# Substitutions at the interface between a nanobody and a LytTR regulator

The surface covered by the binder consists mainly of β-strands and their adjoining loops, where charged and polar side chains lie beside a small hydrophobic patch and exposed backbone. It belongs to a LytTR family transcriptional regulator from Bacteroidota, and the binder is a 113-residue nanobody. All structures and outcomes described here come from computation, not from experiment.

Target sequence: MQLGILLQQMSSKTENVKQIVIKDIDKTYFIKMDDILYCEAEGSYTKFYLTNSDPIFVSRNLRYYEDLLGPAGFFRTHHSCLVNPSKIKIYDRKTDSGTLILEGGHSIPVSQRKKEMVLQLLESRSF

Starting nanobody: EVQLVESGGGVVQPGGSLRLSCVASRINFRKTEYAWYRQTPGNQRDWLATITTDSTEYYADSVKGRFTVSRDNAKNTVYLQMNSLRPEDTALYYCRDLKDGYWGQGTLVTVSS

Here is the predicted structure of the unmutated complex.
């Protein structure tokens, strides 16, 4: 099955099923966006943290996924972290830059430059 | 390879205290976040507490004020101090390596008179 055909089917008909296709060296992953907690840069690789399975590594950098997932609302909180805002449970503002706690207890840094944008995005998400 | 070993579970009366330990075999323990979870039969594992690399602590509302998470980087160990225990705290308790997703085997806590 060709990747392009799958993506067109997902975008044109099934608006309630939002998936991304992720290629690894020997595997192709079909992942629901709701299963993605956040992405982390690791060198030239990106690590996906998932709600229901072990993390996966992919050979594309974080900038690529920021561009791909940005339209779905994922945003960069730190130079190394791209977060799914629907998974945020706590925003701790006690530190200068702030920390987000996601579903499952993962802690995500918020850089000083991103602090105001993070606050605005959380308010706009109907809080 | 990462291995996590929980210990310190047991039977305790309501109002009592227990301290759980989680020893991690990890080269970069200092650079890893850890969390505690618990599970009752037929249910998903519930997040309880997280301790970050700089030892900042986060808690679920259900345990805030009664449980304290801590770490000792020299011993590669994470702790969960549980005070004012209630029968509903009876569960299998797990620690988890949040960087790579590894789980321990769990340690059973039973709170009953």

Residues are numbered sequentially along each chain, without an antibody numbering scheme. Initially, the binder's framework residues Tyr37 and Trp47 cover target Gly104, with Trp47 extending over Ile101 and Gly105. Glu33 in CDR1 hydrogen-bonds to target Ser107. In CDR2, Thr50 bonds to the backbone of target Gly105, and Tyr58 meets target Asp92 and Ile101. In CDR3, Leu98 rests against target His106, while Lys99 and Asp100 engage target Lys47.

Each round modifies the best design so far, called the reference, and is judged against it.

## The contacts of CDR2 and CDR3

Round 1 introduces L98M+K99Y, which our model estimates to diminish binding. In the reference, Leu98 lies against target His106 and the backbone of Lys99 hydrogen-bonds to target Lys47. With a flexible methionine and an uncharged aromatic ring in their places, the binder cannot be positioned reliably. The effects of the two substitutions cannot be separated, and neither is kept.

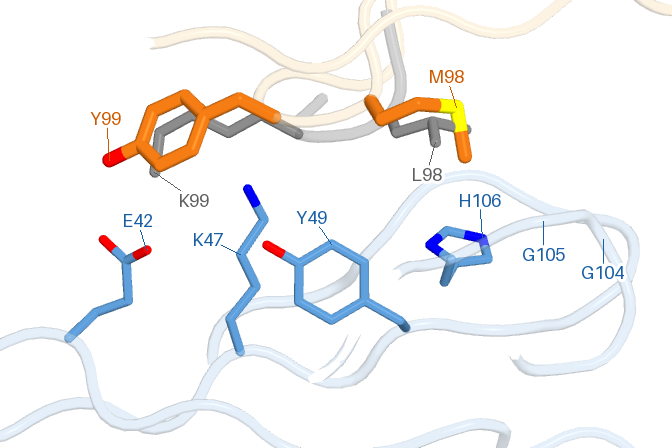
L98M+K99Y near target Lys47, Tyr49 and His106, with old side chains in gray, new ones in orange and target residues in blue. Only one of the repeated predictions is pictured each time, with dashes for its possible hydrogen bonds; only those that persist from model to model count as bonds in the text.

Round 2 tests Y58S+D100N, and versus the reference this variant is predicted to be much the weaker binder. Serine is too short to reproduce the way Tyr58 covers target Asp92 and Ile101, and asparagine cannot form the salt bridge from Asp100 to target Lys47. No dependable complex emerges to show which change matters, and the starting design stays.

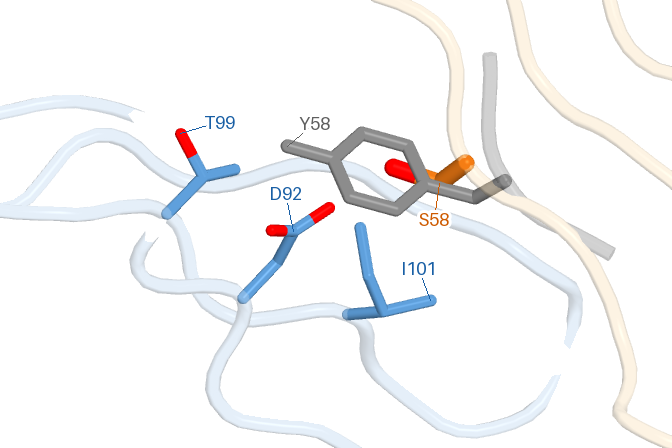
Y58S beside target Asp92, Thr99 and Ile101.

If the binder acquires E57D+Y58F, as in round 3, the complex is expected to be more stable. Glu57 had no persistent partner, whereas the shorter Asp57 forms a salt bridge and a backbone hydrogen bond to target Lys94. Phe58 gives up the hydrogen bond to target Asp92 but lies across Asp92, Thr99, Ile101 and Ser107, suggesting that the hydroxyl is dispensable. Binder Trp47 also reaches target Ile90, while Thr50 loses its packing against target Gly105. Both substitutions enter the reference.

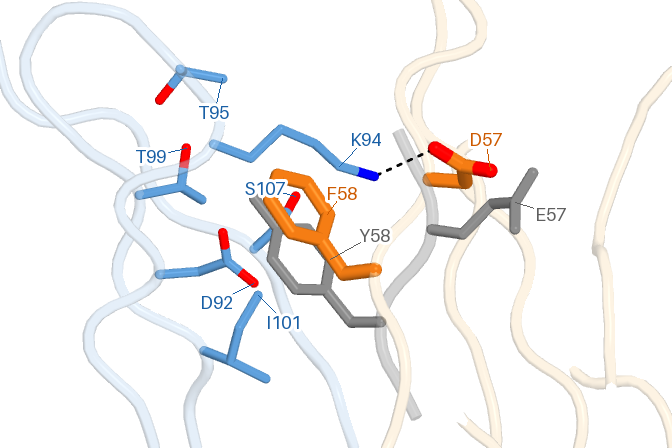
E57D+Y58F with target Asp92, Lys94, Thr99, Ile101 and Ser107.

For round 4, our model suggests that L98T leaves recognition of the target about the same. The smaller, more polar threonine only grazes target His106 and Tyr49, and binder Phe58 loses contact with target Ser107. Meanwhile, binder Lys99 gains polar contacts with target Tyr38 and Glu40, and Glu33 bonds to the backbone of target Ser107. Gains and losses may cancel, and Leu98 is retained.

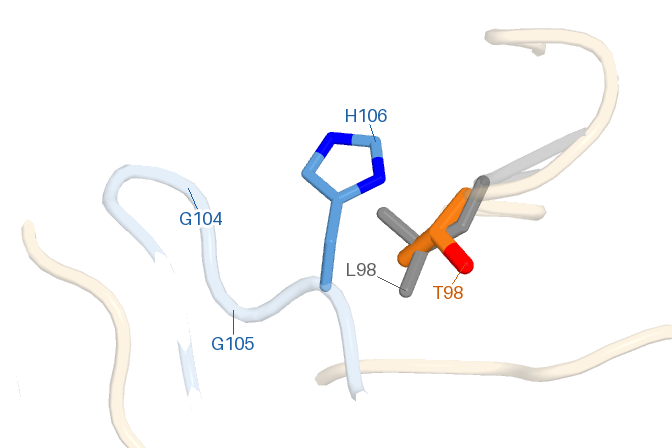
L98T next to target Gly104, Gly105 and His106.

Round 5 brings R96E, and the direction of predicted binding is sharply downward. Binder Arg96 makes only marginal contact with target His106, yet the glutamate variant has no reliable placement. So light a contact does not explain the result, although the arginine might support the shape of CDR3. Arg96 stays.

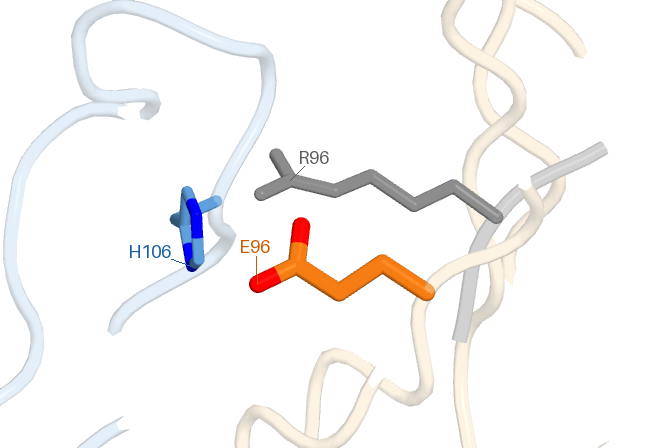
R96E near target His106.

## Around target Lys47 and Lys94

In round 6, our model estimates that K99L greatly diminishes binding. Binder Lys99 hydrogen-bonds through its backbone to target Lys47, with the two positive charges close together. Leucine removes that apparent repulsion, but no convincing complex results. The lysine, which is kept, may be valuable because the acidic target residues Glu40 and Glu42 also lie nearby.

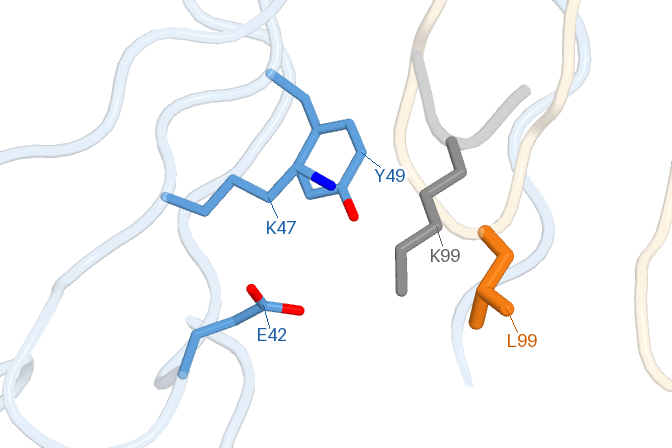
K99L among target Glu42, Lys47 and Tyr49.

Versus the reference, the S55N+D57E+K99R variant of round 7 is predicted to be the weaker binder. Position 55 has no lasting contact before or after. Glu57 keeps the backbone hydrogen bond to target Lys94 but loses the salt bridge. Arg99 pairs with target Glu42 while remaining close to the like charge of Lys47, and binder Glu33 gains a bond to the backbone of target Ser107. These additions apparently fail to compensate, and the variant is dropped.

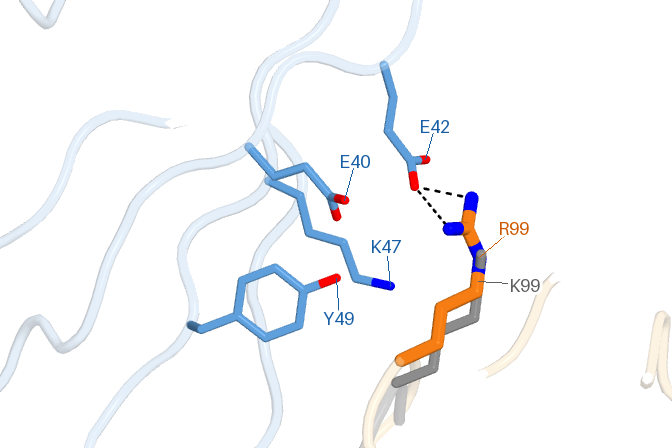
K99R with target Glu40, Glu42, Lys47 and Tyr49.

Assuming the binder acquires D100N alone, as in round 8, the modelled complex becomes more stable. The salt bridge from Asp100 to target Lys47 disappears, and Asn100 merely brushes target Lys47 and Pro55. However, binder Lys99 gains a salt bridge to target Glu40. Removing the adjacent negative charge plausibly helps the lysine reach this partner. D100N is carried forward, and its result points to Y58S as the likelier liability in round 2, although the backgrounds differ.

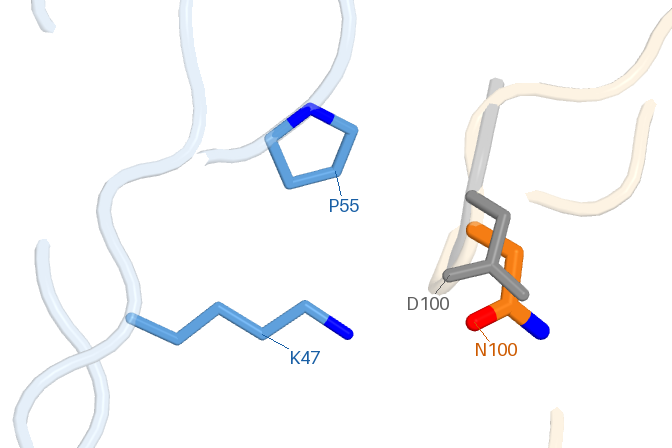
D100N beside target Lys47 and Pro55.

Round 9 combines D57L+K99R, which our model suggests strongly hinders recognition. Leucine cannot pair with a charge, and position 57 loses both its salt bridge and its backbone hydrogen bond to target Lys94, from which binder Phe58 also parts. Arg99 bridges to target Glu40 and Glu42, but lacks the lysine's packing against Tyr49 and sits near the positive Lys47. An added salt bridge thus need not improve a design, and the reference stands.

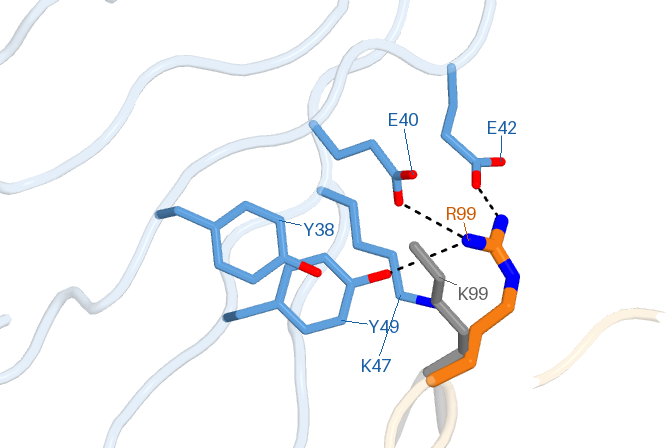
K99R amid target Tyr38, Glu40, Glu42, Lys47 and Tyr49.

With T56D+K99N+G101I in round 10, predicted binding moves steeply downward. The short, neutral Asn99 loses the lysine's salt bridge to target Glu40, its backbone bond to Lys47 and its packing against Tyr49. Ile101 settles against target Ser53 and Asp54, Asp56 only skims target Thr95, and Glu33 gains a bond to the backbone of target Ser107. The losses at position 99 are a likely cause given round 6, though they are not isolated here. None of the substitutions is kept.

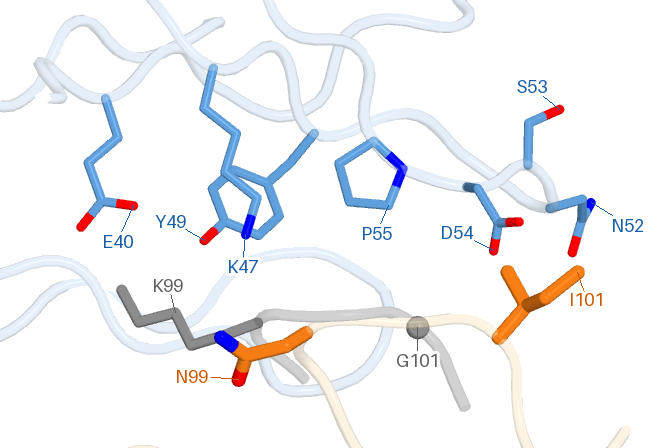
K99N+G101I with target Glu40, Lys47, Tyr49, Ser53 and Asp54.

## The target surface from Thr99 to Pro109

Round 11 makes the single substitution T52D, and our model estimates a large loss of binding. Binder Thr52 is in slight contact with target Ser107, and the aspartate variant cannot be placed with any certainty. The contacts offer little explanation. One possibility is that another negative charge is poorly tolerated in a CDR2 that already carries Asp54 and Asp57. The reference is unchanged.

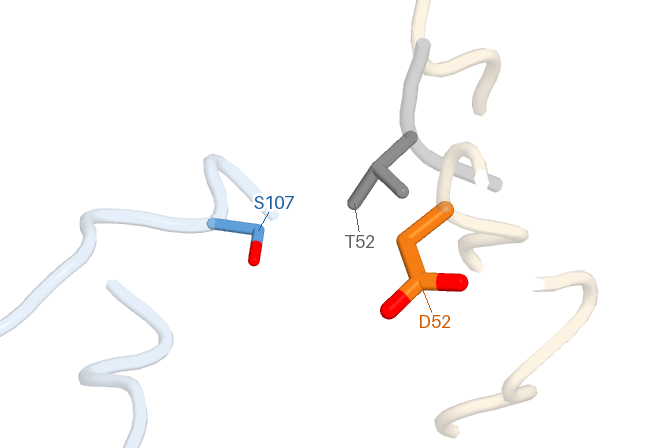
T52D next to target Ser107.

The T50S+F58I+L98F variant of round 12 is predicted to bind far more weakly than the reference. Serine trims the residue that bonds to the backbone of target Gly105, and isoleucine removes the ring spread over target Asp92, Lys94, Thr99, Ile101 and Ser107. Phenylalanine adds bulk beside target His106. Without a trustworthy structure the loss cannot be apportioned, and all three are discarded.

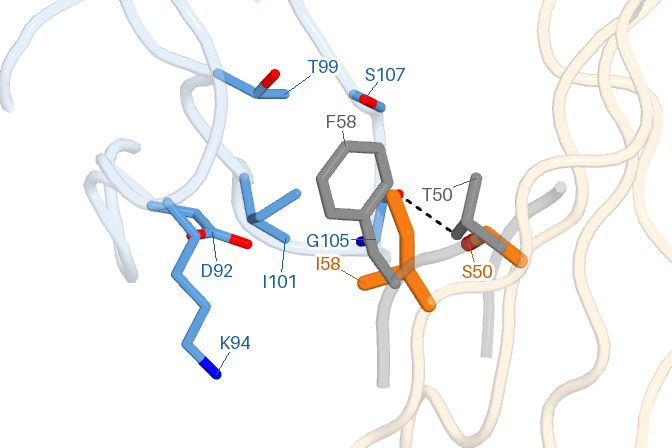
T50S+F58I with target Asp92, Thr99, Ile101, Gly105 and Ser107.

Should the binder acquire R96K+L98F, as in round 13, the complex is expected to be much less stable. Both original residues face target His106, Arg96 loosely and Leu98 closely. The replacements preserve charge and hydrophobicity respectively, yet no well-defined binding mode is found. Shape may therefore matter at one or both positions, and the reference is retained.

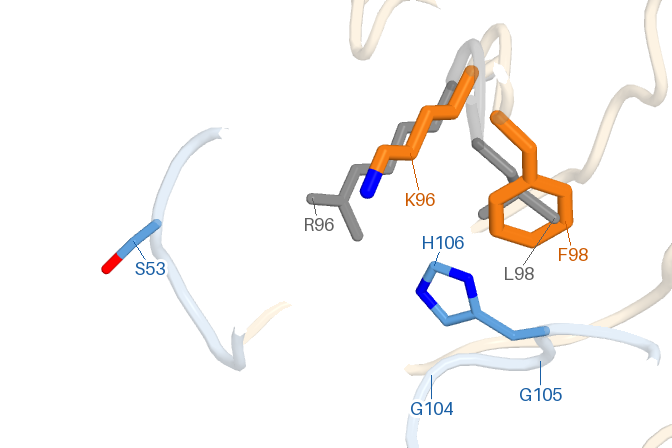
R96K+L98F near target Ser53, Gly104, Gly105 and His106.

Round 14 introduces T52D+D54R+T56L, which our model suggests enhances recognition of the target. Asp52 now hydrogen-bonds to target Ser107, whose backbone also gains a bond from binder Glu33. Where binder Asp54 had no regular partner, the long Arg54 bonds to target Thr99 and leans against Pro109. Leu56, like the threonine before it, remains at the fringe of target Lys94 and Thr95. The contrast with round 11 shows that T52D depends on its neighbours, perhaps because replacing Asp54 relieves a crowding of negative charge. All three substitutions join the reference.

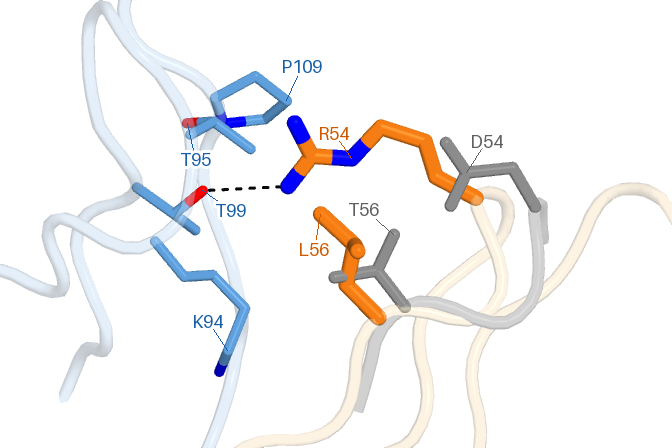
D54R+T56L beside target Lys94, Thr95, Thr99 and Pro109.

For D52P+L56I in round 15, the computed direction of binding is strongly downward. Proline cannot supply the side-chain hydrogen bond to target Ser107 and may distort CDR2, while isoleucine alters a position only lightly engaged with target Lys94 and Thr95. Proline seems the likelier cause, but the variant's placement is too uncertain to tell. Neither substitution is adopted.

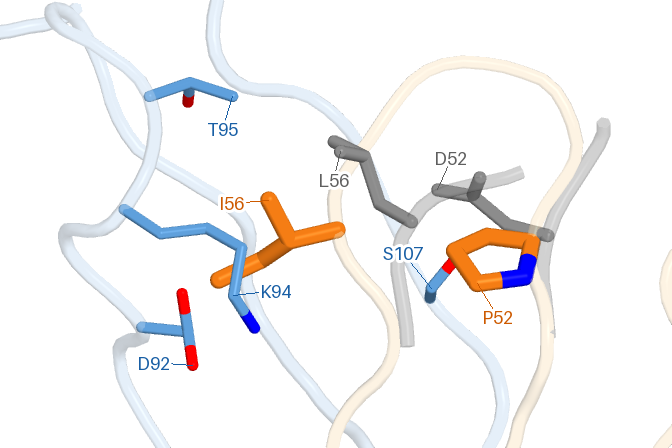
D52P+L56I laid onto the earlier design's pose, with target Asp92, Lys94, Thr95 and Ser107.

## Target His106 and the flanking patches

In round 16, our model estimates that D57E+L98Y+N100D greatly reduces binding. Locally little seems amiss: Tyr98 bonds to the backbone of target Gly104 and Gly105 and lies against His106, Glu57 keeps its backbone bond to target Lys94, and Asp100 stays peripheral. Elsewhere, however, binder Glu33 loses its hydrogen bonds to target Ser107, and Lys99 loses one to target Tyr38 while gaining a salt bridge to Glu42. The new contacts may come at the expense of more useful ones, and the variant is set aside.

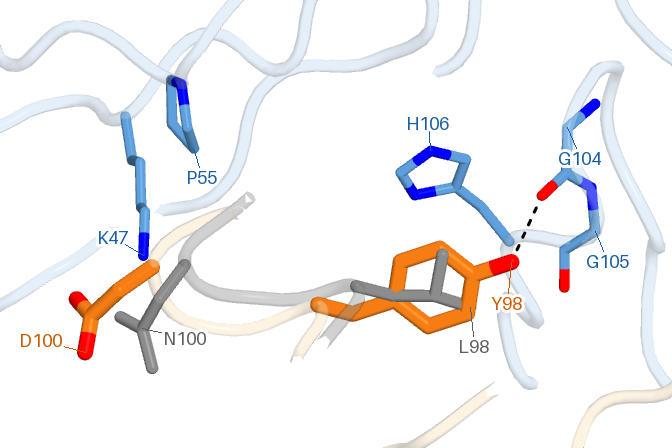
L98Y+N100D with target Lys47, Pro55, Gly104, Gly105 and His106.

Versus the reference, F58W+L98F+G101E in round 17 is expected to give a far weaker binder. It enlarges the ring over target Asp92, Thr99, Ile101 and Ser107, adds bulk at target His106, and puts an acid at a position earlier seen near target Asp54. Crowding and repulsion are both conceivable, but there is no credible complex to distinguish them. The reference remains.

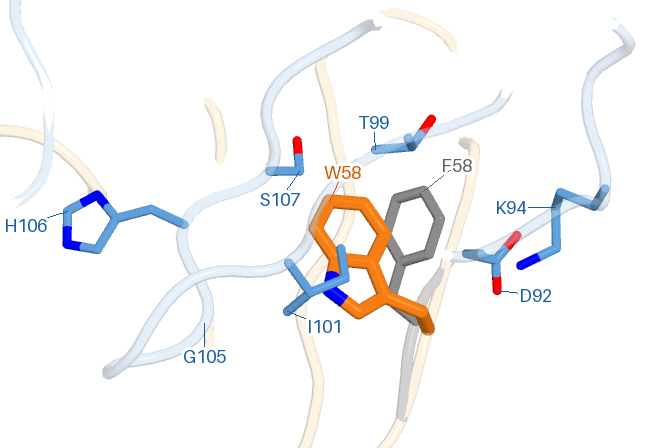
F58W laid onto the earlier design's pose, among target Asp92, Thr99, Ile101 and Ser107.

If the binder takes on R54N+N100M, as in round 18, the complex is predicted to be less stable. The shorter Asn54 no longer reaches target Thr99 or Pro109, and Met100 makes only glancing contact with target Lys47, Asp54 and Pro55. Binder Lys99 also loses its hold on target Tyr38, Glu40 and Tyr49, although Glu33 gains packing against target Ser107. Either loop could account for the decline, and neither substitution is kept.

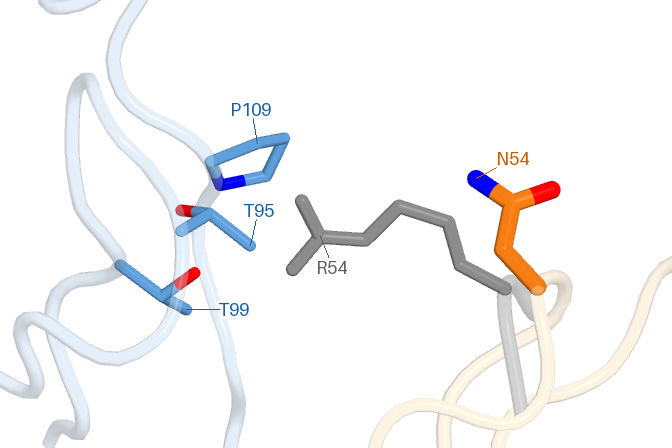
R54N near target Thr95, Thr99 and Pro109.

## The interface as a whole

The best design is that of round 14, which carries T52D+D54R+T56L+E57D+Y58F+D100N relative to the start. It is predicted to bind far better than the starting nanobody, and its interface is modelled with confidence.

Final nanobody: EVQLVESGGGVVQPGGSLRLSCVASRINFRKTEYAWYRQTPGNQRDWLATIDTRSLDFYADSVKGRFTVSRDNAKNTVYLQMNSLRPEDTALYYCRDLKNGYWGQGTLVTVSS

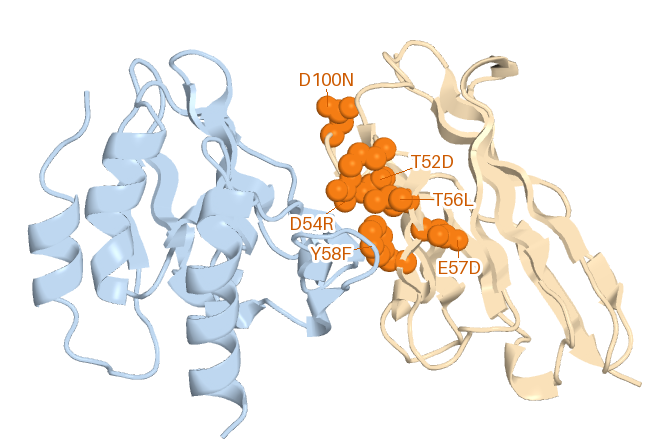
The whole final complex, with the target in pale blue, the binder in pale orange and side chains that differ from the start as orange spheres.

The predictions favor a binder that covers target Ile101, Gly104 and Gly105 with aromatic side chains and surrounds them with polar contacts. Binder Tyr37 and Trp47 provide part of that cover and Glu33 bonds to target Ser107, although none of these was varied. Thr50 bonds to the target backbone, and phenylalanine at position 58 completes the patch. Elsewhere in CDR2, the favored arrangement has Asp57 beside target Lys94, and Asp52 at target Ser107 together with Leu56 and an Arg54 long enough to reach target Thr99 and Pro109.

In CDR3, the predictions favor Arg96, a modestly sized leucine or threonine at 98, a neutral asparagine at 100, and lysine at 99, whose charged tip and aliphatic stem suit target Tyr38, Glu40 and Tyr49. Single substitutions argue against glutamate at binder position 96, leucine at 99 and an unaccompanied aspartate at 52. Combined substitutions argue, less directly, against aromatic rings at 98, proline at 52 and the other replacements tried for Asp57, Phe58 and Lys99. Throughout, the predictions favor preserving this network of contacts over adding a salt bridge or hydrogen bond at its expense.